# Side-chain variants of a minibinder against a Paenibacillus cupin domain-containing protein

The binder covers a surface of the Paenibacillus cupin domain-containing protein that consists mostly of β-strands, with a few adjoining loop residues. This surface offers backbone groups for hydrogen bonding, nonpolar side chains for packing, and charges of both signs.

Target sequence: MPKNRELRYPDGRTIICKAWGRDQDGEYLLVEHRMTQKGAINGPHWHPVLTERFMVEQGTIHFKVDGEVMAAGPGSIVSVWPRQVHQFWKDDDELLVMRQEIRPPGNHWHMFELIHKLETEGLMNRKGLPRNPLWLGAAWASMDGYIAGPPKFVQKVLLGGLGRLAKALGYKV

Starting minibinder, 77 residues: GPKKKVLKVVDDEGNKITLVALLYPNGEATVKVFENGVAVGRDIVKDSRKVLRLFRRYKKRGRSESVREAFQLISAL

This is the structural model for those sequences.
Amino acid sequence: MPKNRELRYPDGRTIICKAWGRDQDGEYLLVEHRMTQKGAINGPHWHPVLTERFMVEQGTIHFKVDGEVMAAGPGSIVSVWPRQVHQFWKDDDELLVMRQEIRPPGNHWHMFELIHKLETEGLMNRKGLPRNPLWLGAAWASMDGYIAGPPKFVQKVLLGGLGRLAKALGYKV
Amino acid sequence: GPKKKVLKVVDDEGNKITLVALLYPNGEATVKVFENGVAVGRDIVKDSRKVLRLFRRYKKRGRSESVREAFQLISAL
């Protein structure tokens, strides 16, 4: 369990670590998202190894998983296997309460903490990316994930190279 | 490709709930849930035989109480 279990972002959204541990199926991270703002939450991406399971408690969120669109409301589950391209967005300004289970968790909580720090310090641009590209490289390198579209090789060379430089310069996710 | 099984039930409010299971050769399954023709979620079940038993029990009952109940039953497999 992290020392601070709750991250309150400047835009008013909250991420809460509900559990970070191990069970019969291995290590997992369970977080709860609370947000009201309409818009895209994550663009299209995929994970080589990890599985995600989204569980909606309140509100509605839209998912696209391997091209199939789903409108997930209270009680709905959306699970994503490794290598499935997915994205999700919110079409209204009503409160969304959603839990996300990540198996294995990798560096996800530290990524949430990094984004919280950068947003709080005004170090994100208007497109939601770090102003400093070394943080962009460090973040990419710390995660089990790829952006959908650009070839995997190009991402490894450019973003991975930037991440190795960032690590050498002391950037830690 | 995976074998497909479809189950259609009605909830207490008259909503049509459709479960679409894809049964993979490796013994796993996905179950996608529709409410009135709209996809509302999907889950993964590690043992497809449990999905077939669930579908048989649902077929005998003839209805579900909600999308929430459907996912609670699927997630318990």

In the starting design, the binder's fourth strand forms backbone hydrogen bonds with target Ala71, Ile77 and Ser79. Its second helix lies against target residues Gly75 to Ile77, and several of its side chains gather around target Trp81. All structures and outcomes here come from computation, and none is measured in an assay.

## A39I

Carrying A39I, the binder is predicted to be about unchanged in binding relative to the starting design. Ala39, on the fourth strand, rests against target Met70 and shares a backbone hydrogen bond with target Ala71. Isoleucine keeps both and also reaches target Glu68, while binder Ser75 gains a hydrogen bond to target Arg53. The added contacts bring no evident benefit, and alanine stays.

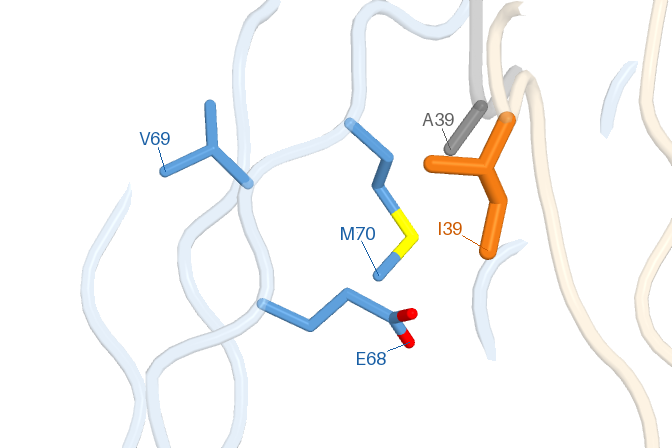
A39I beside target Glu68, Val69 and Met70, with the old side chain in gray, the new one in orange and target residues in blue. Each close-up shows one of several predicted models, with close polar atoms joined by dashes; the discussion ignores those that don't recur across predictions.

## A29I

The predicted effect of A29I on affinity is strongly detrimental. Ala29, on the binder's third strand, only grazes target Trp81, and the variant cannot be placed reliably on the target. The larger, branched side chain may disturb the binder's own packing, though no contacts are available to confirm this. The mutation is dropped.

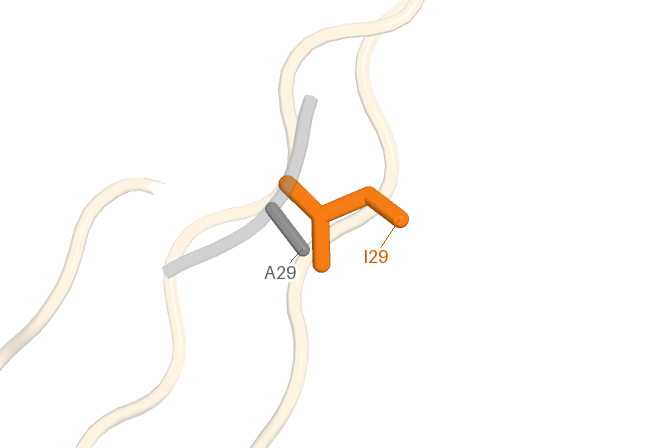
A29I laid onto the earlier design's pose, with no target residue close enough to draw.

## Y24F

The Y24F variant is expected to keep roughly the affinity of the starting design. Either ring at this second-strand position lies against target Trp81, which suggests that the aromatic contact has little need of the hydroxyl. Tyr24 is retained.

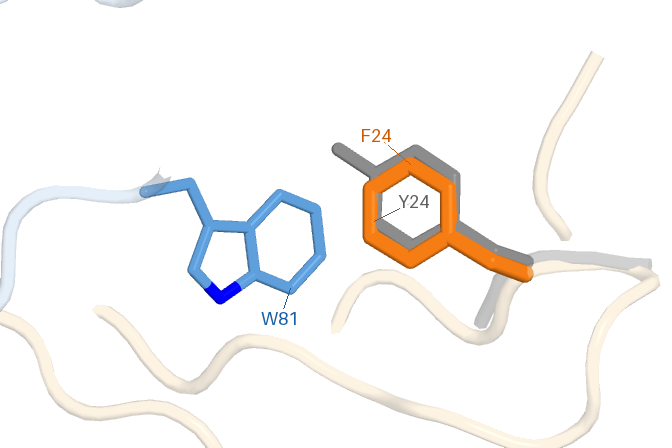
Y24F beside target Trp81.

## I44N

Following I44N, the binder is predicted to bind the target more strongly. Ile44, on the fourth strand, contacts target Ser79 and Trp81. Asparagine stays against Trp81 and adds a hydrogen bond to it, so a small polar group may suit this spot better than a hydrocarbon. The gain comes even though binder Thr30 loses its packing with Trp81, and binder Arg42 loses hydrogen bonds from its side chain to target Ser79 and Gln84. I44N is carried forward.

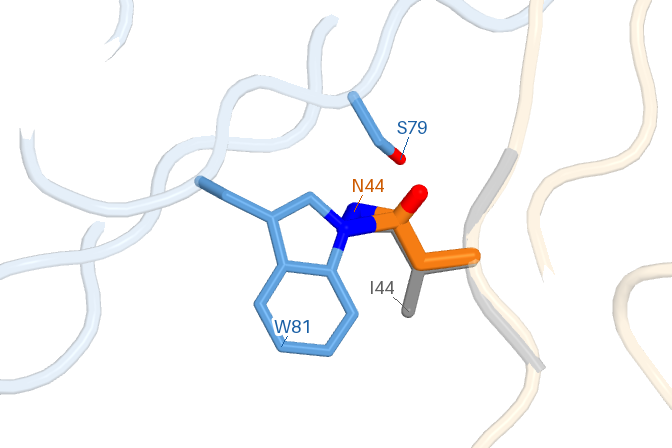
I44N beside target Ser79 and Trp81.

## F34Y

Introducing F34Y increases the binder's computed affinity for the target. Phe34, on the third strand, makes only marginal contact with target Glu68, whereas tyrosine packs against it and forms a hydrogen bond. The added hydroxyl is a natural donor to a carboxylate and is the likely source of the gain. F34Y joins I44N in the best design so far.

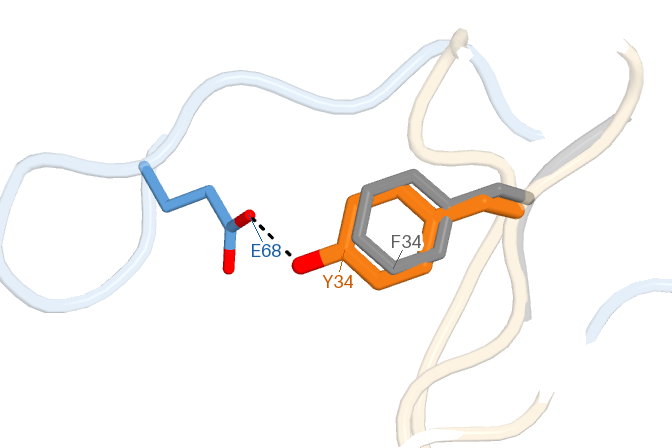
F34Y beside target Glu68.

## A39L

If the binder acquires A39L, the complex is predicted to be less stable. Leucine preserves alanine's contacts with target Met70 and Ala71 and extends to target Glu68, but binder Tyr34 loses its hydrogen bond to that glutamate. This loss plausibly outweighs new packing between binder Lys32 and Glu68 and a new salt bridge from binder Arg68 to target Glu57. It would also explain why isoleucine is tolerated in the earlier round, where there is no Tyr34 bond to disrupt. Ala39 stays.

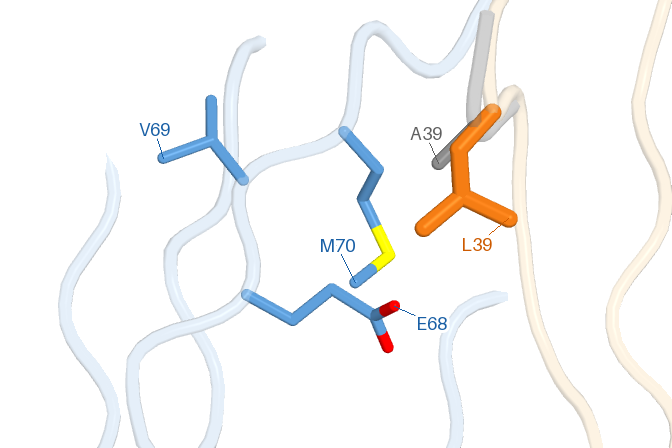
A39L beside target Glu68, Val69 and Met70.

## D43Y

Carrying D43Y, the binder is predicted to be severely impaired in binding relative to the best design so far. Asp43, on the fourth strand, forms a salt bridge with target Arg53, touches Ile77 and hydrogen-bonds to Ser79. With tyrosine, no dependable binding arrangement emerges. The ring is probably too large for a site that holds a short polar side chain, and the mutation is set aside.

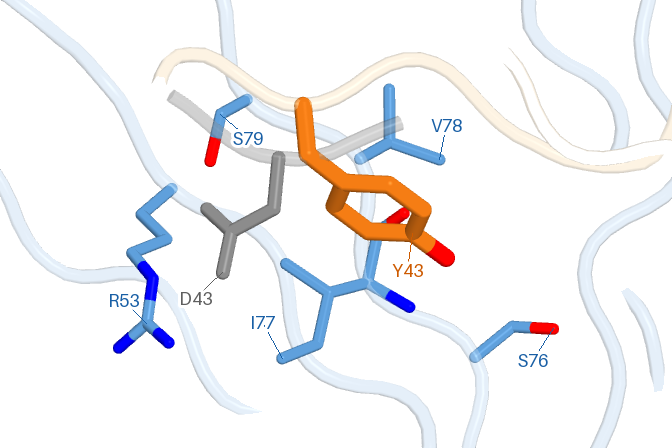
D43Y laid onto the earlier design's pose, with target Arg53 and Ser76 through Ser79.

## Y34A

The computed effect of Y34A on affinity is detrimental. Alanine gives up both the hydrogen bond and the packing with target Glu68, and added contact between binder Lys32 and that glutamate does not compensate. Together with F34Y, this round points to the value of a donor long enough to reach Glu68. Tyr34 is kept.

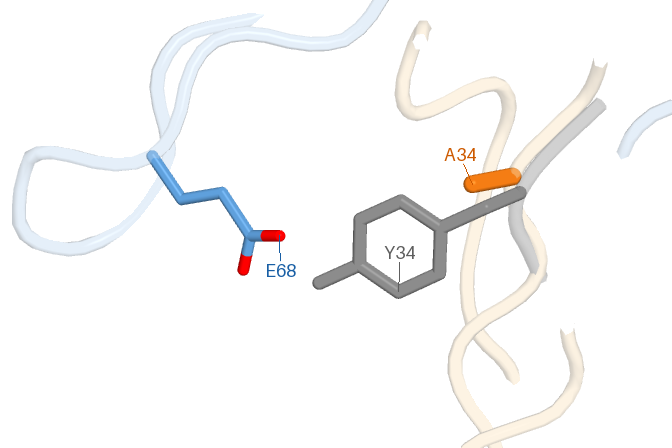
Y34A beside target Glu68.

## T30M

The T30M variant is predicted to hold about the same affinity as the best design so far. In that design, third-strand Thr30 hydrogen-bonds to target Trp81, and methionine replaces this bond with packing. Among other shifts, binder Glu28 loses contact with Trp81, and binder Asn44 trades packing for a hydrogen bond at target Ser79. The exchanges appear to balance, and Thr30 remains.

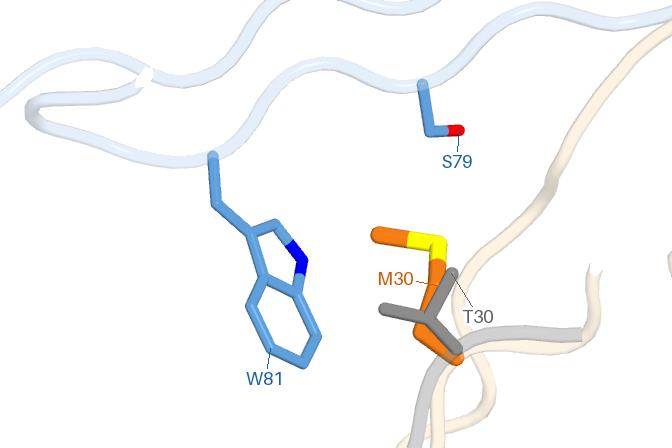
T30M beside target Ser79 and Trp81.

## S64V

Following S64V, the modelled binder binds the target more strongly. Position 64 lies in a binder loop, where neither serine nor valine makes lasting contact with the target. The only interface change is that binder Asn44 no longer packs against target Ser79, so the contacts do not explain the gain. An effect on the loop's shape is possible. S64V is carried forward with I44N and F34Y.

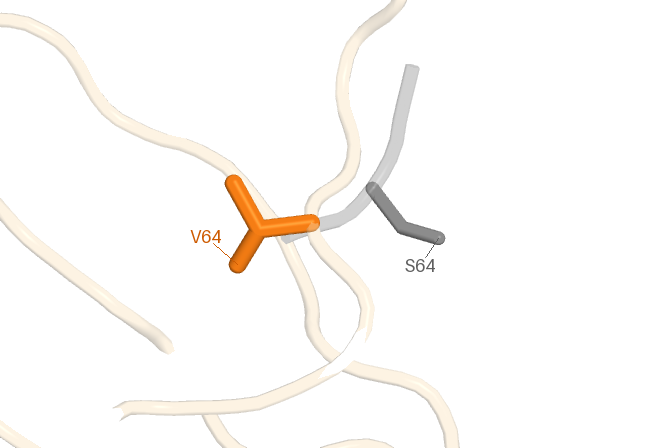
S64V, with no target residue close enough to draw.

## R68Q

Introducing R68Q leaves the predicted affinity essentially unchanged. Arg68, on the binder's second helix, pairs with target Glu57 and leans on Gly75. Glutamine instead hydrogen-bonds to the backbone of target Pro74, so the salt bridge seems dispensable or replaceable. Arg68 stays in place.

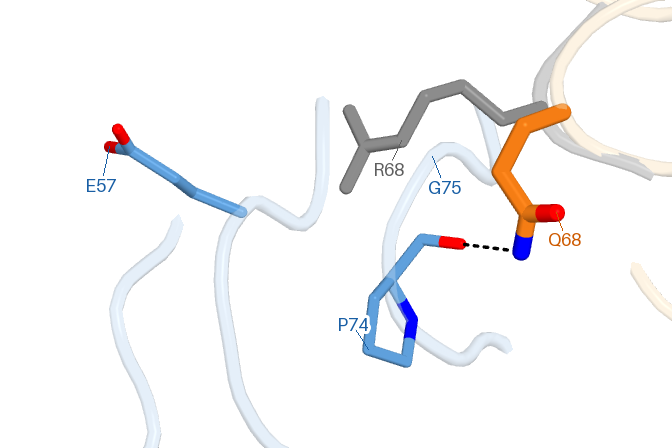
R68Q beside target Glu57, Pro74 and Gly75.

## F71W

If the binder acquires F71W, the complex is expected to be far less stable. Phe71, on the second helix, covers target Gly75, Ser76 and Ile77. Tryptophan touches the same residues and adds a hydrogen bond to Ser76, so the contacts alone do not account for the loss. The larger indole may fit poorly between the helix and the target strand. The mutation is not kept.

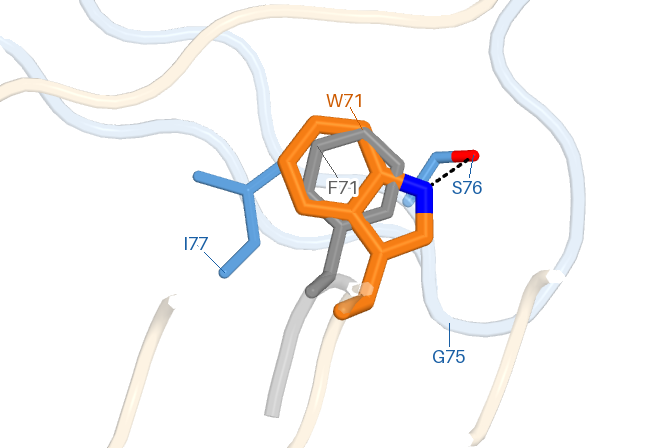
F71W beside target Gly75, Ser76 and Ile77.

## F71Q

Carrying F71Q, the binder is greatly impaired in predicted binding. Glutamine retains contact with target Ser76 but loses Gly75 and Ile77, and renewed hydrogen bonds from binder Arg42 to target Ser79 and Gln84 do not offset this. Taken with F71W, the result suggests that the site needs both the nonpolar face and the particular size of a phenyl ring. Phe71 is retained.

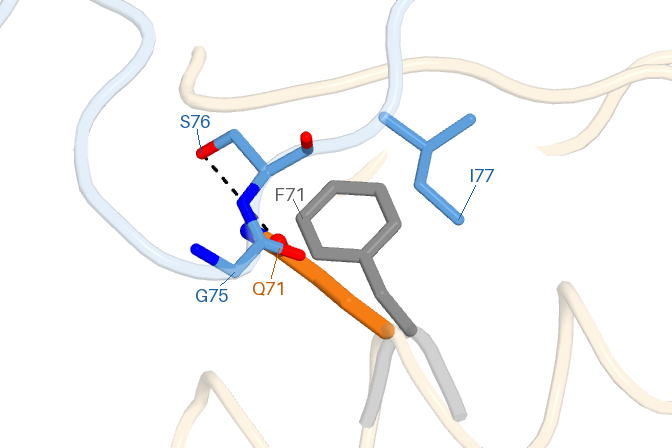
F71Q beside target Gly75, Ser76 and Ile77.

## G1M

No appreciable effect on affinity is expected from G1M. The binder's N-terminal residue has no persistent contact with the target as either glycine or methionine, which fits the neutral outcome. Gly1 stays.

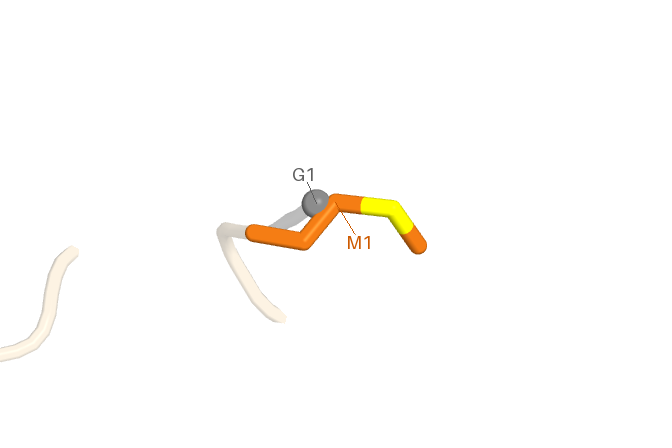
G1M, with no target residue close enough to draw.

## A39W

The A39W variant is predicted to lose much of its affinity for the target. Tryptophan keeps the contacts with target Met70 and Ala71 and, like leucine, reaches Glu68 while the hydrogen bond from binder Tyr34 disappears. Binder Arg42 also loses its packing with target Met70, as does binder Glu28 with target Trp81. New hydrogen bonds from binder Arg42 and Ser75 do not make up the difference. Bulk at position 39 probably crowds neighbouring interactions, and alanine is kept.

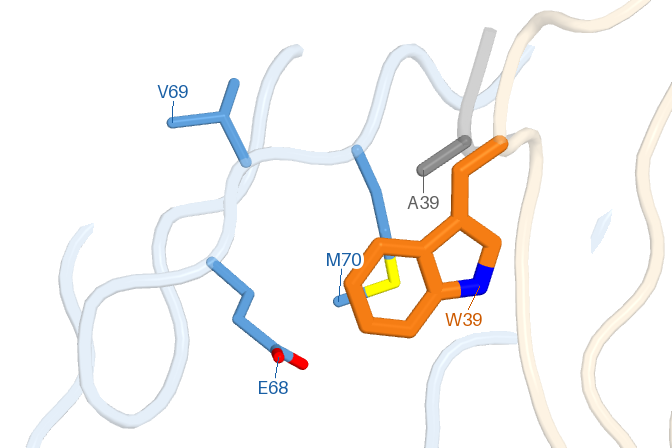
A39W beside target Glu68, Val69 and Met70.

## R68K

Following R68K, the binder is computed to bind about as strongly as before. Lysine stays against target Gly75 but lacks the salt bridge to Glu57. As with glutamine, losing that bridge has no clear cost, which implies that it contributes little. The best design so far keeps Arg68.

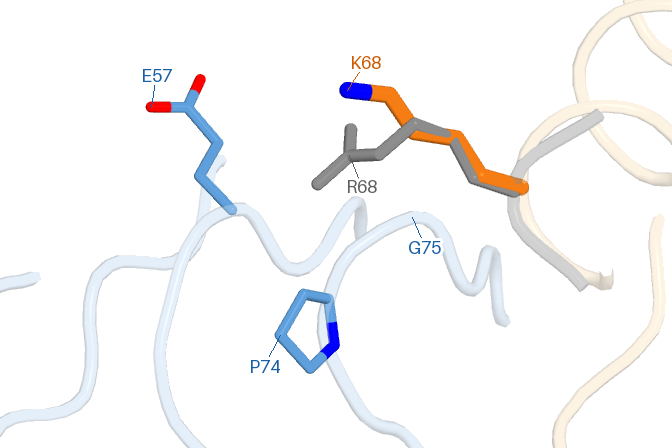
R68K beside target Glu57, Pro74 and Gly75.

## D43N

Introducing D43N leaves the modelled affinity about where it stands. Asparagine loses the salt bridge with target Arg53 but preserves the packing with Ile77 and the hydrogen bond to Ser79, while binder Asn44 gains packing and a backbone hydrogen bond with Ser79. Set against D43Y, this suggests that size and hydrogen bonding matter more here than charge. Asp43 remains.

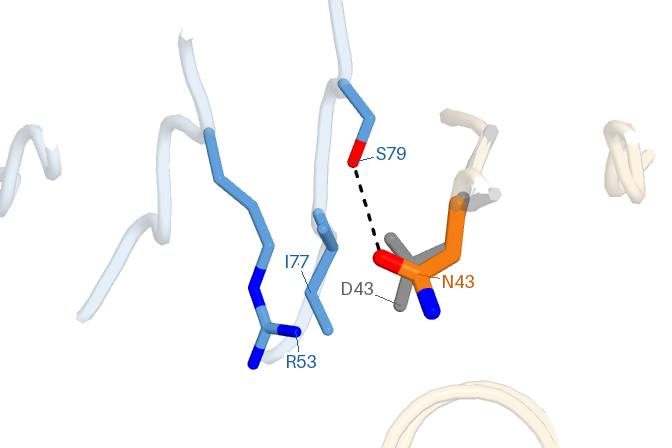
D43N beside target Arg53, Ile77 and Ser79.

## F34Y+I44N+S64V

The best design overall carries F34Y+I44N+S64V. It ranks far above the starting design in predicted binding, and its interface is modelled with confidence.

Final sequence: GPKKKVLKVVDDEGNKITLVALLYPNGEATVKVYENGVAVGRDNVKDSRKVLRLFRRYKKRGRVESVREAFQLISAL

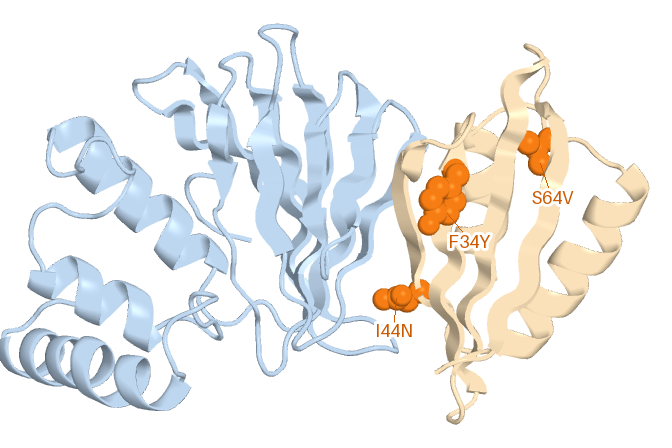
The whole final complex, with the target in pale blue, the binder in pale orange and the side chains of F34Y+I44N+S64V as orange spheres.

## What the target wants from a binder

The predictions favor a binder strand that hydrogen-bonds to the target's backbone, through binder Ala39 to target Ala71 and through binder Arg42 to target Ile77 and Ser79. Along that strand they favor compact side chains: alanine at 39, aspartate or asparagine at 43, and asparagine at 44, next to target Trp81. On either side, they favor binder Tyr34 as a donor to target Glu68 and binder Phe71 as a cover for target Gly75 to Ile77. Valine is preferred to serine at binder position 64, for reasons the contacts leave open.

The predictions allow latitude at binder positions 1, 24, 30 and 68, at least for the substitutions tried. They disfavor isoleucine at 29, tyrosine at 43, tryptophan or glutamine at 71, and leucine or tryptophan at 39 when Tyr34 is present. On this surface, a larger side chain can add contacts and still lower the predicted affinity, so fit appears to count for more than bulk.